Client: The binder covers a largely helical surface on a hemerythrin-like domain-containing protein from Rhodocyclaceae.

The target reads: MHDYGIIRFGPQYHVGIAQVDQEHQQLFDIVGRIQHSLEQGGDDAQAEARRAVSELLEYTRTHFASEESLMAAAGYPELATHQDLHQELLHQVSDMEIRVEVGEPSASLDLSRFLANWLINHIQAADRRFGAFCEGRQQG

The starting minibinder reads: MKFTDRDREILKGLREAVFEMGIDAVSRYRNEGESPEQFRKDQRVIRALRAILDDLGDAMEAAQ

Structure prediction before any mutation:
């Protein structure tokens, strides 16, 4: 598991589809807020982190649905596999939301690293493959 | 049906194991060249296990 620190969106994460890149920017902003809240500590910061994890889950559902719609419209042959990957990633965030809600004391650093790896690895591997498909596609 | 604290700890351990199976399946697909077909097969197994454990957890909650 890689330690990215507090993540920031940048050109190295662009997949080349403007709508997807904008939604990825929003995901990075949410994860960064969670990481920052976990660094602050204290009860107020933990409550803010819990709210932001719930926001992440809601936005992730929206983003994955939007991305899958784009994949369907583009005729992406790996859509079904990408949908299965999205469902697994949603379960992972949902599990983490529960752990944060029950207040596991030693989970804060693991959560920060988990979320960064969770988001960045999906973008760099699976979403870039979709971006490359769209760039190479010349007929419908 | 009556469930003990031991039974609840076993369920927690099984949920953790299935969570790790999910992490490992994604890693194999992303980092180790596992085929999309095998990844989808892995996902079917993992989801079936989650469904079983969710049903058991619901039964435990209803009994208490």
């Amino acid at each position: 598991m890689h330690d990215y620190g507090i993540i920031r969106f940048g050109p190295q994460y662009h997949v080349g589809i403007a709508q997807v890149d904008q939604e990825h920017q929003q995901l990075f902003d949410i994860v960064g807020r969670i990481q920052h809240s976990l660094e602050q500590g204290g009860d107020d910061a933990q409550a803010e982190a819990r709210r932001a994890v719930s926001e992440l889950l809601e936005y992730t559902r929206t983003h994955f649905a939007s991305e899958e719609s784009l994949m369907a419209a583009a005729g992406y042959p790996e859509l079904a596999t990408h949908q299965d990957l999205h469902q697994e990633l949603l379960h992972q965030v949902s599990d983490m939301e529960i752990r944060v809600e029950v207040g596991e004391p030693s989970a804060s650093l693991d959560l920060s690293r988990f979320l960064a790896n969770w988001l960045i690895n999906h973008i760099q591997a699976a979403d870039r493959r979709f971006g490359a498909f769209c760039e190479g596609r010349q007929q419908g | 049906m009556k469930f003990t604290d031991r039974d609840r700890e076993i369920l927690k351990g099984l949920r953790e194991a299935v969570f790790e199976m999910g992490i490992d399946a994604v890693s194999r697909y992303r980092n180790e060249g596992e085929s999309p077909e095998q990844f989808r097969k892995d996902q079917r197994v993992i989801r079936a296990l989650r469904a079983i454990l969710d049903d058991l957890g619901d039964a435990m909650e209803a009994a208490q």

What is that surface like?

Consultant: It mixes greasy side chains with charged and polar ones, and the binder lays two helices against it. Every structure and binding change here is a computed prediction, unconfirmed by measurement. Each round makes replacements in the binder and compares the result with the incumbent, the best design so far.

Client: What's Pro36 to Ala likely to do to binding?

Consultant: Likely diminish it. Pro36, in helix 2, rests on target Thr81, and the alanine variant has no reliable docked arrangement. The rigid ring may help seat the helix.

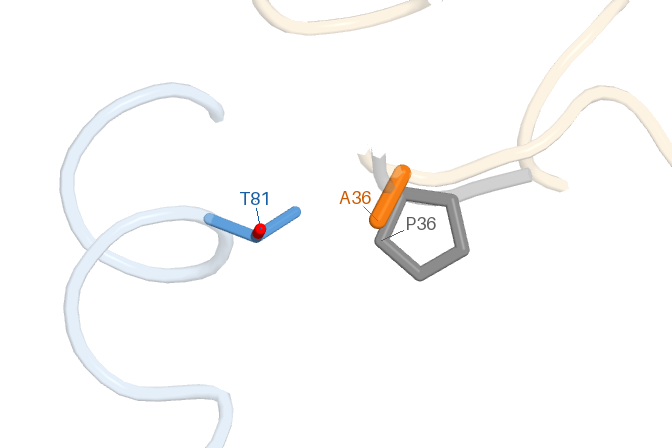
Pro36 to Ala beside target Thr81, with the old side chain gray, the new one orange and target residues blue. Dashes in these pictures mark polar contacts in a single prediction; the text goes by what most predictions agree on, which may be fewer bonds.

Client: Summarise the consequence of Phe39 to Leu with Arg40 to Gly.

Consultant: Greatly reduced predicted binding. These helix 2 residues cover target Asp84 and Leu85, and Thr81 and Asp84, respectively. The variant cannot be placed confidently. Lost bulk or glycine's flexibility could be responsible.

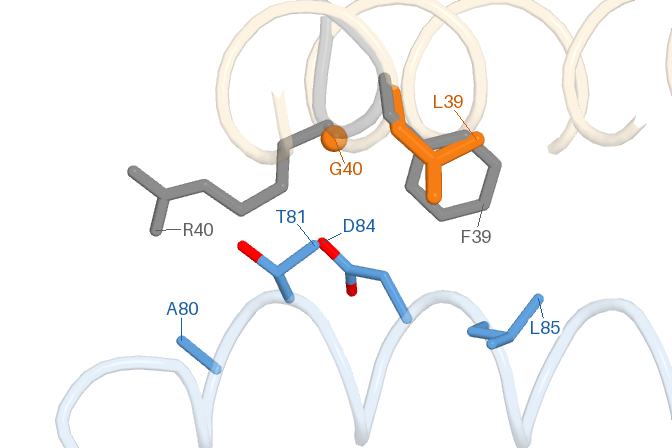
Phe39 to Leu and Arg40 to Gly, overlaid on the earlier pose, near target Thr81, Asp84 and Leu85.

Client: Would Glu16 to Arg with Arg30 to Glu bind less well than the incumbent?

Consultant: No, it is predicted to bind far better, and becomes the incumbent. In helix 1, position 16 goes from no steady contact to a salt bridge with target Glu104, despite the like-charged Arg99 nearby. Glu30 keeps the arginine's packing on target His122 and Ala125, trades Asn121 for Leu85, and hydrogen-bonds to His122. Either replacement could drive the gain.

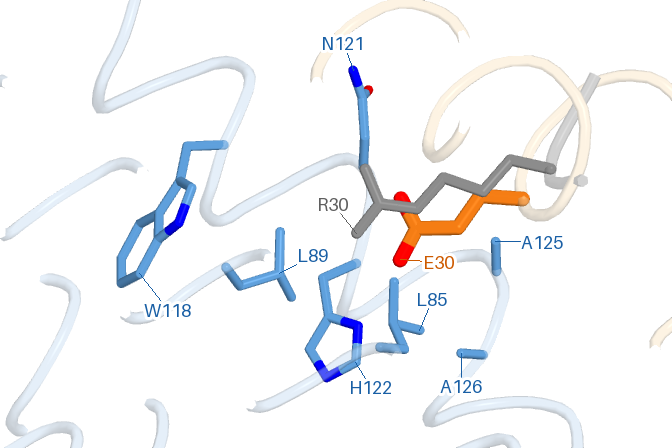
Arg30 to Glu among target Leu85, Asn121, His122 and Ala125.

Client: Do Arg16 to Met, Tyr29 to Leu and Arg50 to Glu make it stickier?

Consultant: No, far less sticky in the predictions. Met16 loses the bridge to target Glu104, and Glu50, in helix 2, loses one to Glu88, though it hydrogen-bonds to His91. Leu29, in helix 1, still packs on target Thr81 and Leu85. The lost charge pairs are plausible causes.

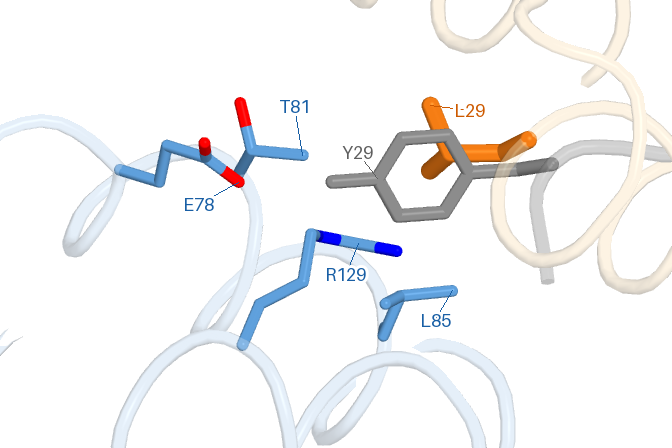
Tyr29 to Leu near target Thr81, Leu85 and Arg129.

Client: What's Phe39 to Leu likely to do alone?

Consultant: Likely diminish binding sharply. Without the ring over target Asp84 and Leu85, no trustworthy pose emerges. Leucine is also greasy, so size or flatness probably matters.

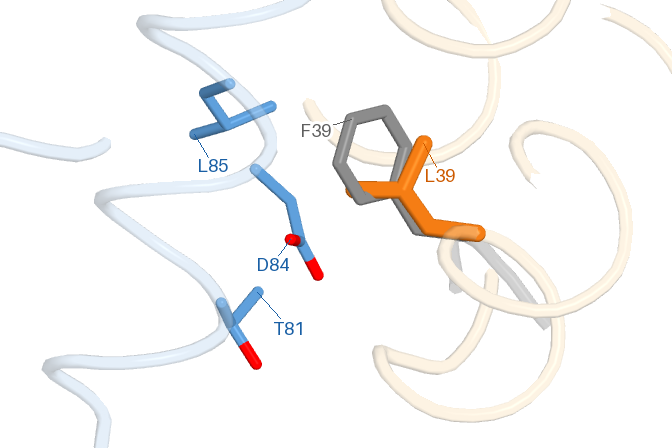
Phe39 to Leu beside target Thr81, Asp84 and Leu85.

Client: Summarise the effect of Arg47 to Met.

Consultant: Essentially unaltered predicted binding, so Arg47 stays. In helix 2, it forms a salt bridge with target Asp84 and hydrogen-bonds to that residue's backbone and Gln87. Methionine packs on target His91 instead, which may compensate.

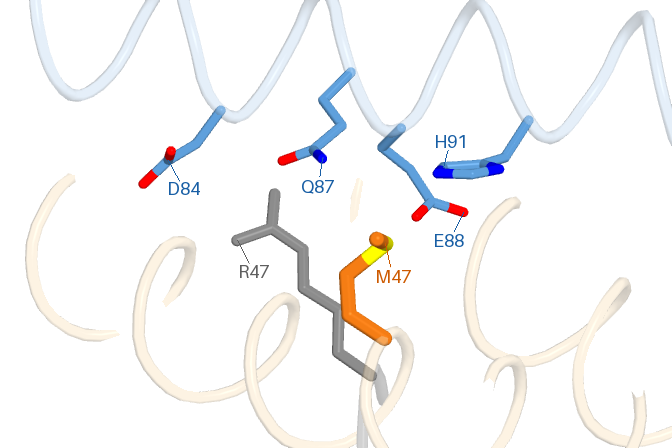
Arg47 to Met near target Asp84, Gln87 and His91.

Client: Would Glu30 to Asp bind less well?

Consultant: No, about as well by prediction, and Glu30 remains. The shorter acid keeps target Ala125 and gives up Leu85 and His122, but pairs with Arg129, apparently an even exchange.

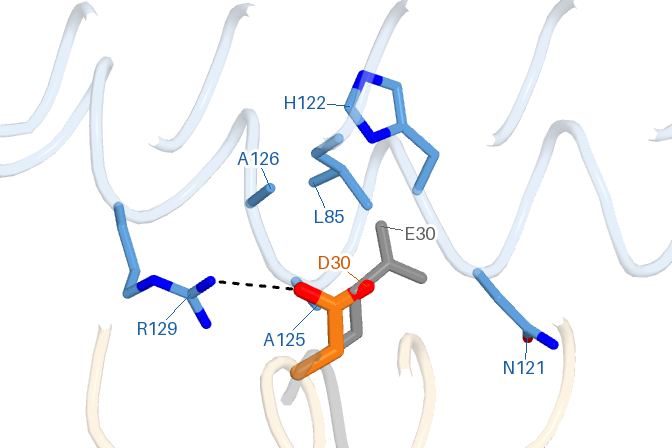
Glu30 to Asp near target His122, Ala125 and Arg129.

Client: Do Phe19 to Tyr, Glu30 to Gln and Arg50 to Glu make it stickier?

Consultant: No, it is modelled as far less sticky, with no dependable pose. Phe19, in helix 1, lies against target Gln92, Asp95, Met96 and Phe114, where a hydroxyl may fit poorly. Position 30 also loses its charge, and Glu50 could repel target Glu88, so the cause is unresolved.

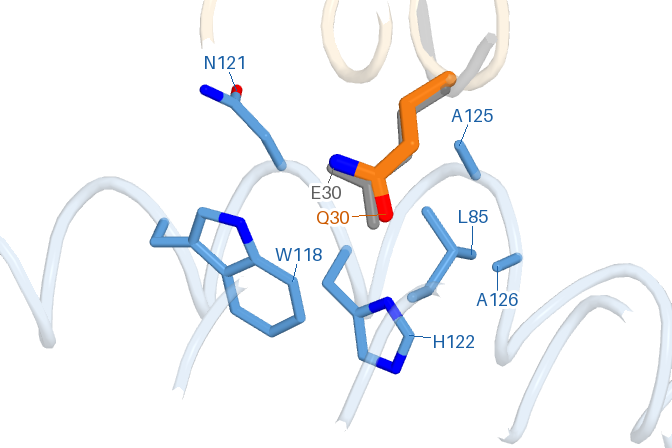
Glu30 to Gln near target Leu85, His122 and Ala125.

Client: What are Arg16 to Leu and Phe19 to Ile likely to do?

Consultant: Likely diminish binding. Leu16 packs on target Arg99 but cannot pair with Glu104. Ile19 keeps only Asp95, leaving the greasy target Met96 and Phe114. Both losses could contribute.

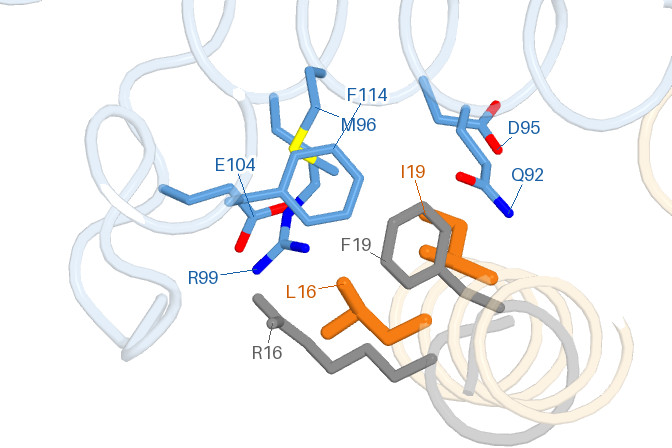
Arg16 to Leu and Phe19 to Ile near target Asp95, Met96, Arg99, Glu104 and Phe114.

Client: Summarise the consequence of Glu30 to Arg with Arg47 to Leu.

Consultant: Much weaker predicted binding, and no convincing placement. The acid that bonds to target His122 goes, as do Arg47's links to Asp84 and Gln87. Since methionine is tolerated at 47, I suspect the charge reversal, though leucine may behave differently.

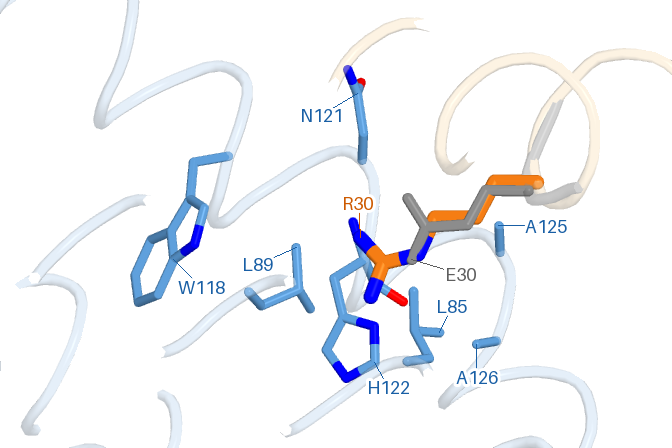
Glu30 to Arg, overlaid on the earlier pose, near target Leu85, His122 and Ala125.

Client: Would Ile23 to Val bind less well?

Consultant: No, it is expected to bind better, and takes over as incumbent. Ile23, in helix 1, packs on target Gln92 and Phe114, while valine only grazes them and Glu88. The contacts don't explain the gain, though less bulk may ease the fit.

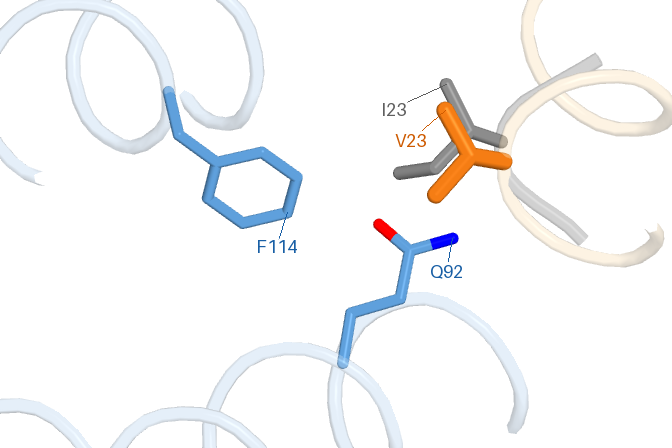
Ile23 to Val beside target Gln92 and Phe114.

Client: Do Tyr29 to Gln and Phe39 to Trp make it stickier?

Consultant: No, far less sticky, as computed. Tyr29 packs on target Thr81 and Leu85 and hydrogen-bonds to Arg129, whereas glutamine hardly reaches them. Trp39 adds target Glu88, but binder Pro36 and Arg40 leave Thr81, and Arg40 loses a bridge to Asp84. The larger ring may displace its neighbours.

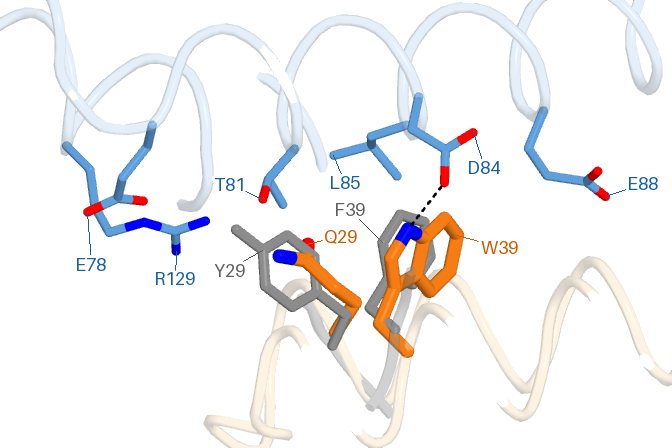
Tyr29 to Gln and Phe39 to Trp near target Thr81, Asp84, Leu85, Glu88 and Arg129.

Client: What are Phe19 to Leu, Glu30 to Phe and Arg47 to His likely to do?

Consultant: Likely diminish binding greatly. Leu19 retains only target Gln92, His47 holds nothing steadily, and binder Arg16 loses Glu104. Phe30 adds packing on target Trp118 and Asn121 but cannot hydrogen-bond to His122. The extra packing seemingly fails to offset those losses.

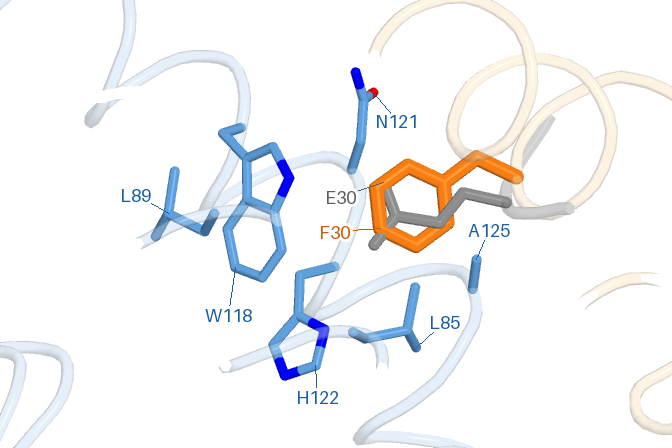
Glu30 to Phe among target Leu85, Trp118, Asn121 and His122.

Client: Summarise the effect of Gly22 to Asn, Val23 to Ser and Pro36 to Ile.

Consultant: Greatly reduced predicted binding, without a credible pose. Gly22, in helix 1, skims target Glu88 and Gln92, so asparagine may crowd them. Serine puts a polar group near target Phe114, and the proline on Thr81 disappears. Their effects cannot be separated.

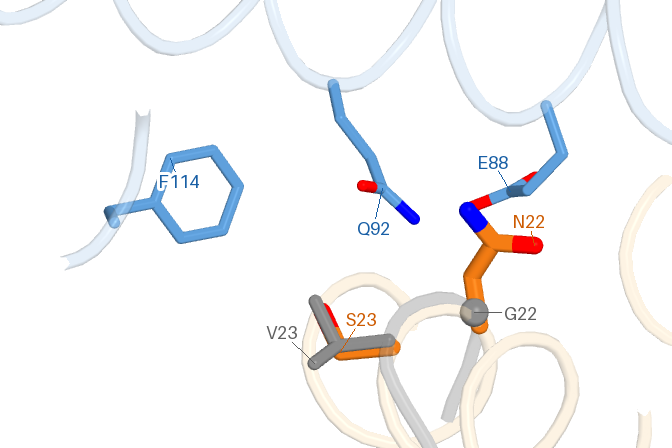
Gly22 to Asn and Val23 to Ser, overlaid on the earlier pose, near target Glu88, Gln92 and Phe114.

Client: Would Ile10 to Thr, Asn31 to Met and Gln43 to Leu bind less well?

Consultant: No, better by prediction, making this the incumbent. Position 10 has no steady contact either way. Met31, in helix 1, packs on target Asn121, which asparagine only brushes. Leu43, in helix 2, keeps target Glu88 and adds Asp84. Greasy side chains can cover the carbon stems of polar residues, which may help, though no replacement is isolated.

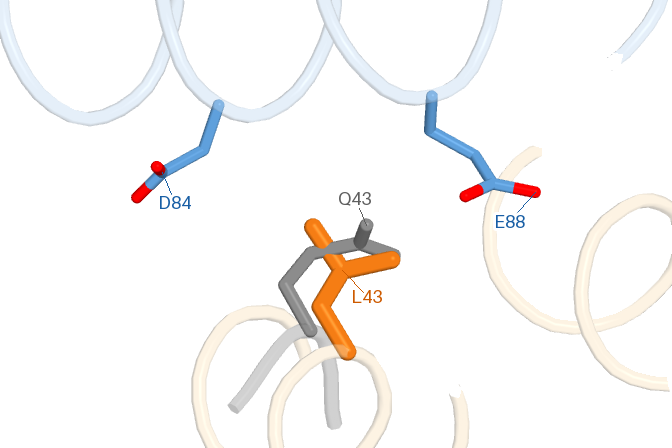
Gln43 to Leu beside target Asp84 and Glu88.

Client: Do Tyr29 to Phe and Leu43 to Trp make it stickier?

Consultant: No, about equally sticky in the model, so neither is kept. Phe29 preserves the packing but drops the hydrogen bond to target Arg129. Trp43 adds target Gln87 and a hydrogen bond to Glu88, while binder Arg47 loses its bridge to Asp84. Gains and losses may cancel.

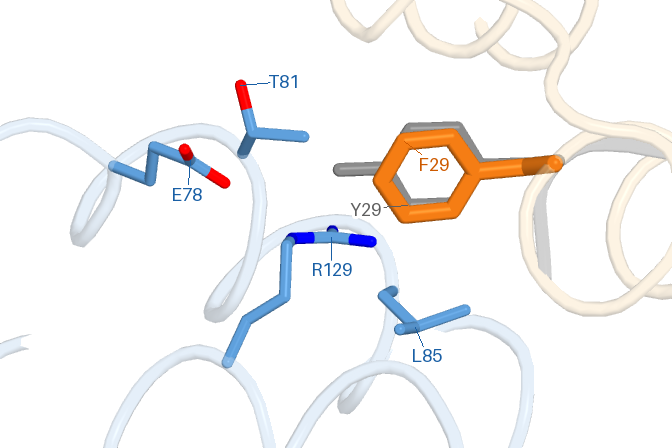
Tyr29 to Phe near target Thr81, Leu85 and Arg129.

Client: What's Ser27 to Asn likely to do?

Consultant: Likely nothing, and Ser27 stays. Neither side chain at this helix 1 position holds the target steadily.

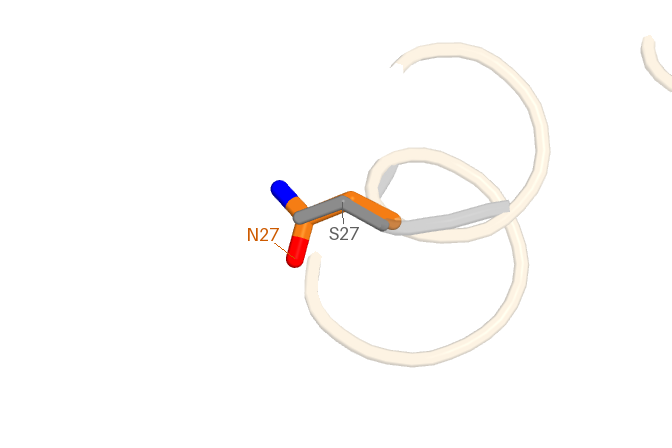
Ser27 to Asn, with no target residue close enough to draw.

Client: Which design is best overall?

Consultant: The one carrying Thr10, Arg16, Val23, Glu30, Met31 and Leu43, predicted to bind far better than the start, with a confidently modelled interface.

It reads: MKFTDRDRETLKGLRRAVFEMGVDAVSRYEMEGESPEQFRKDLRVIRALRAILDDLGDAMEAAQ

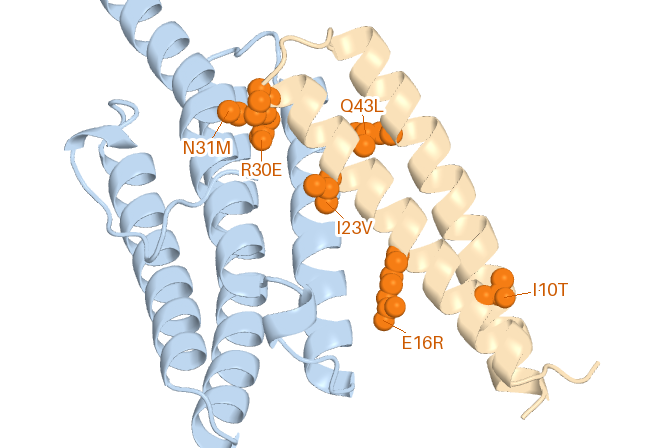
The final complex, with the target pale blue, the binder pale orange and side chains differing from the start as orange spheres.

Client: What does this target want from a binder?

Consultant: The predictions favor a greasy centre with well-matched charges around it. Binder Phe39 lies over target Leu85, with Pro36 on Thr81, and each suffers when replaced alone. Valine beats isoleucine at 23. Mostly from combined replacements, they also favor Phe19 against target Met96 and Phe114, an aromatic ring at 29 and tiny Gly22, plus Met31 and Leu43 over polar stems.

For charges, they favor binder Arg16 near target Glu104, Arg50 near Glu88, and either acid at 30, facing His122 or Arg129. Position 47 accepts methionine. They suggest avoiding smaller side chains at 19 and 39, losing Pro36, and reversing the charge at 30 or 50.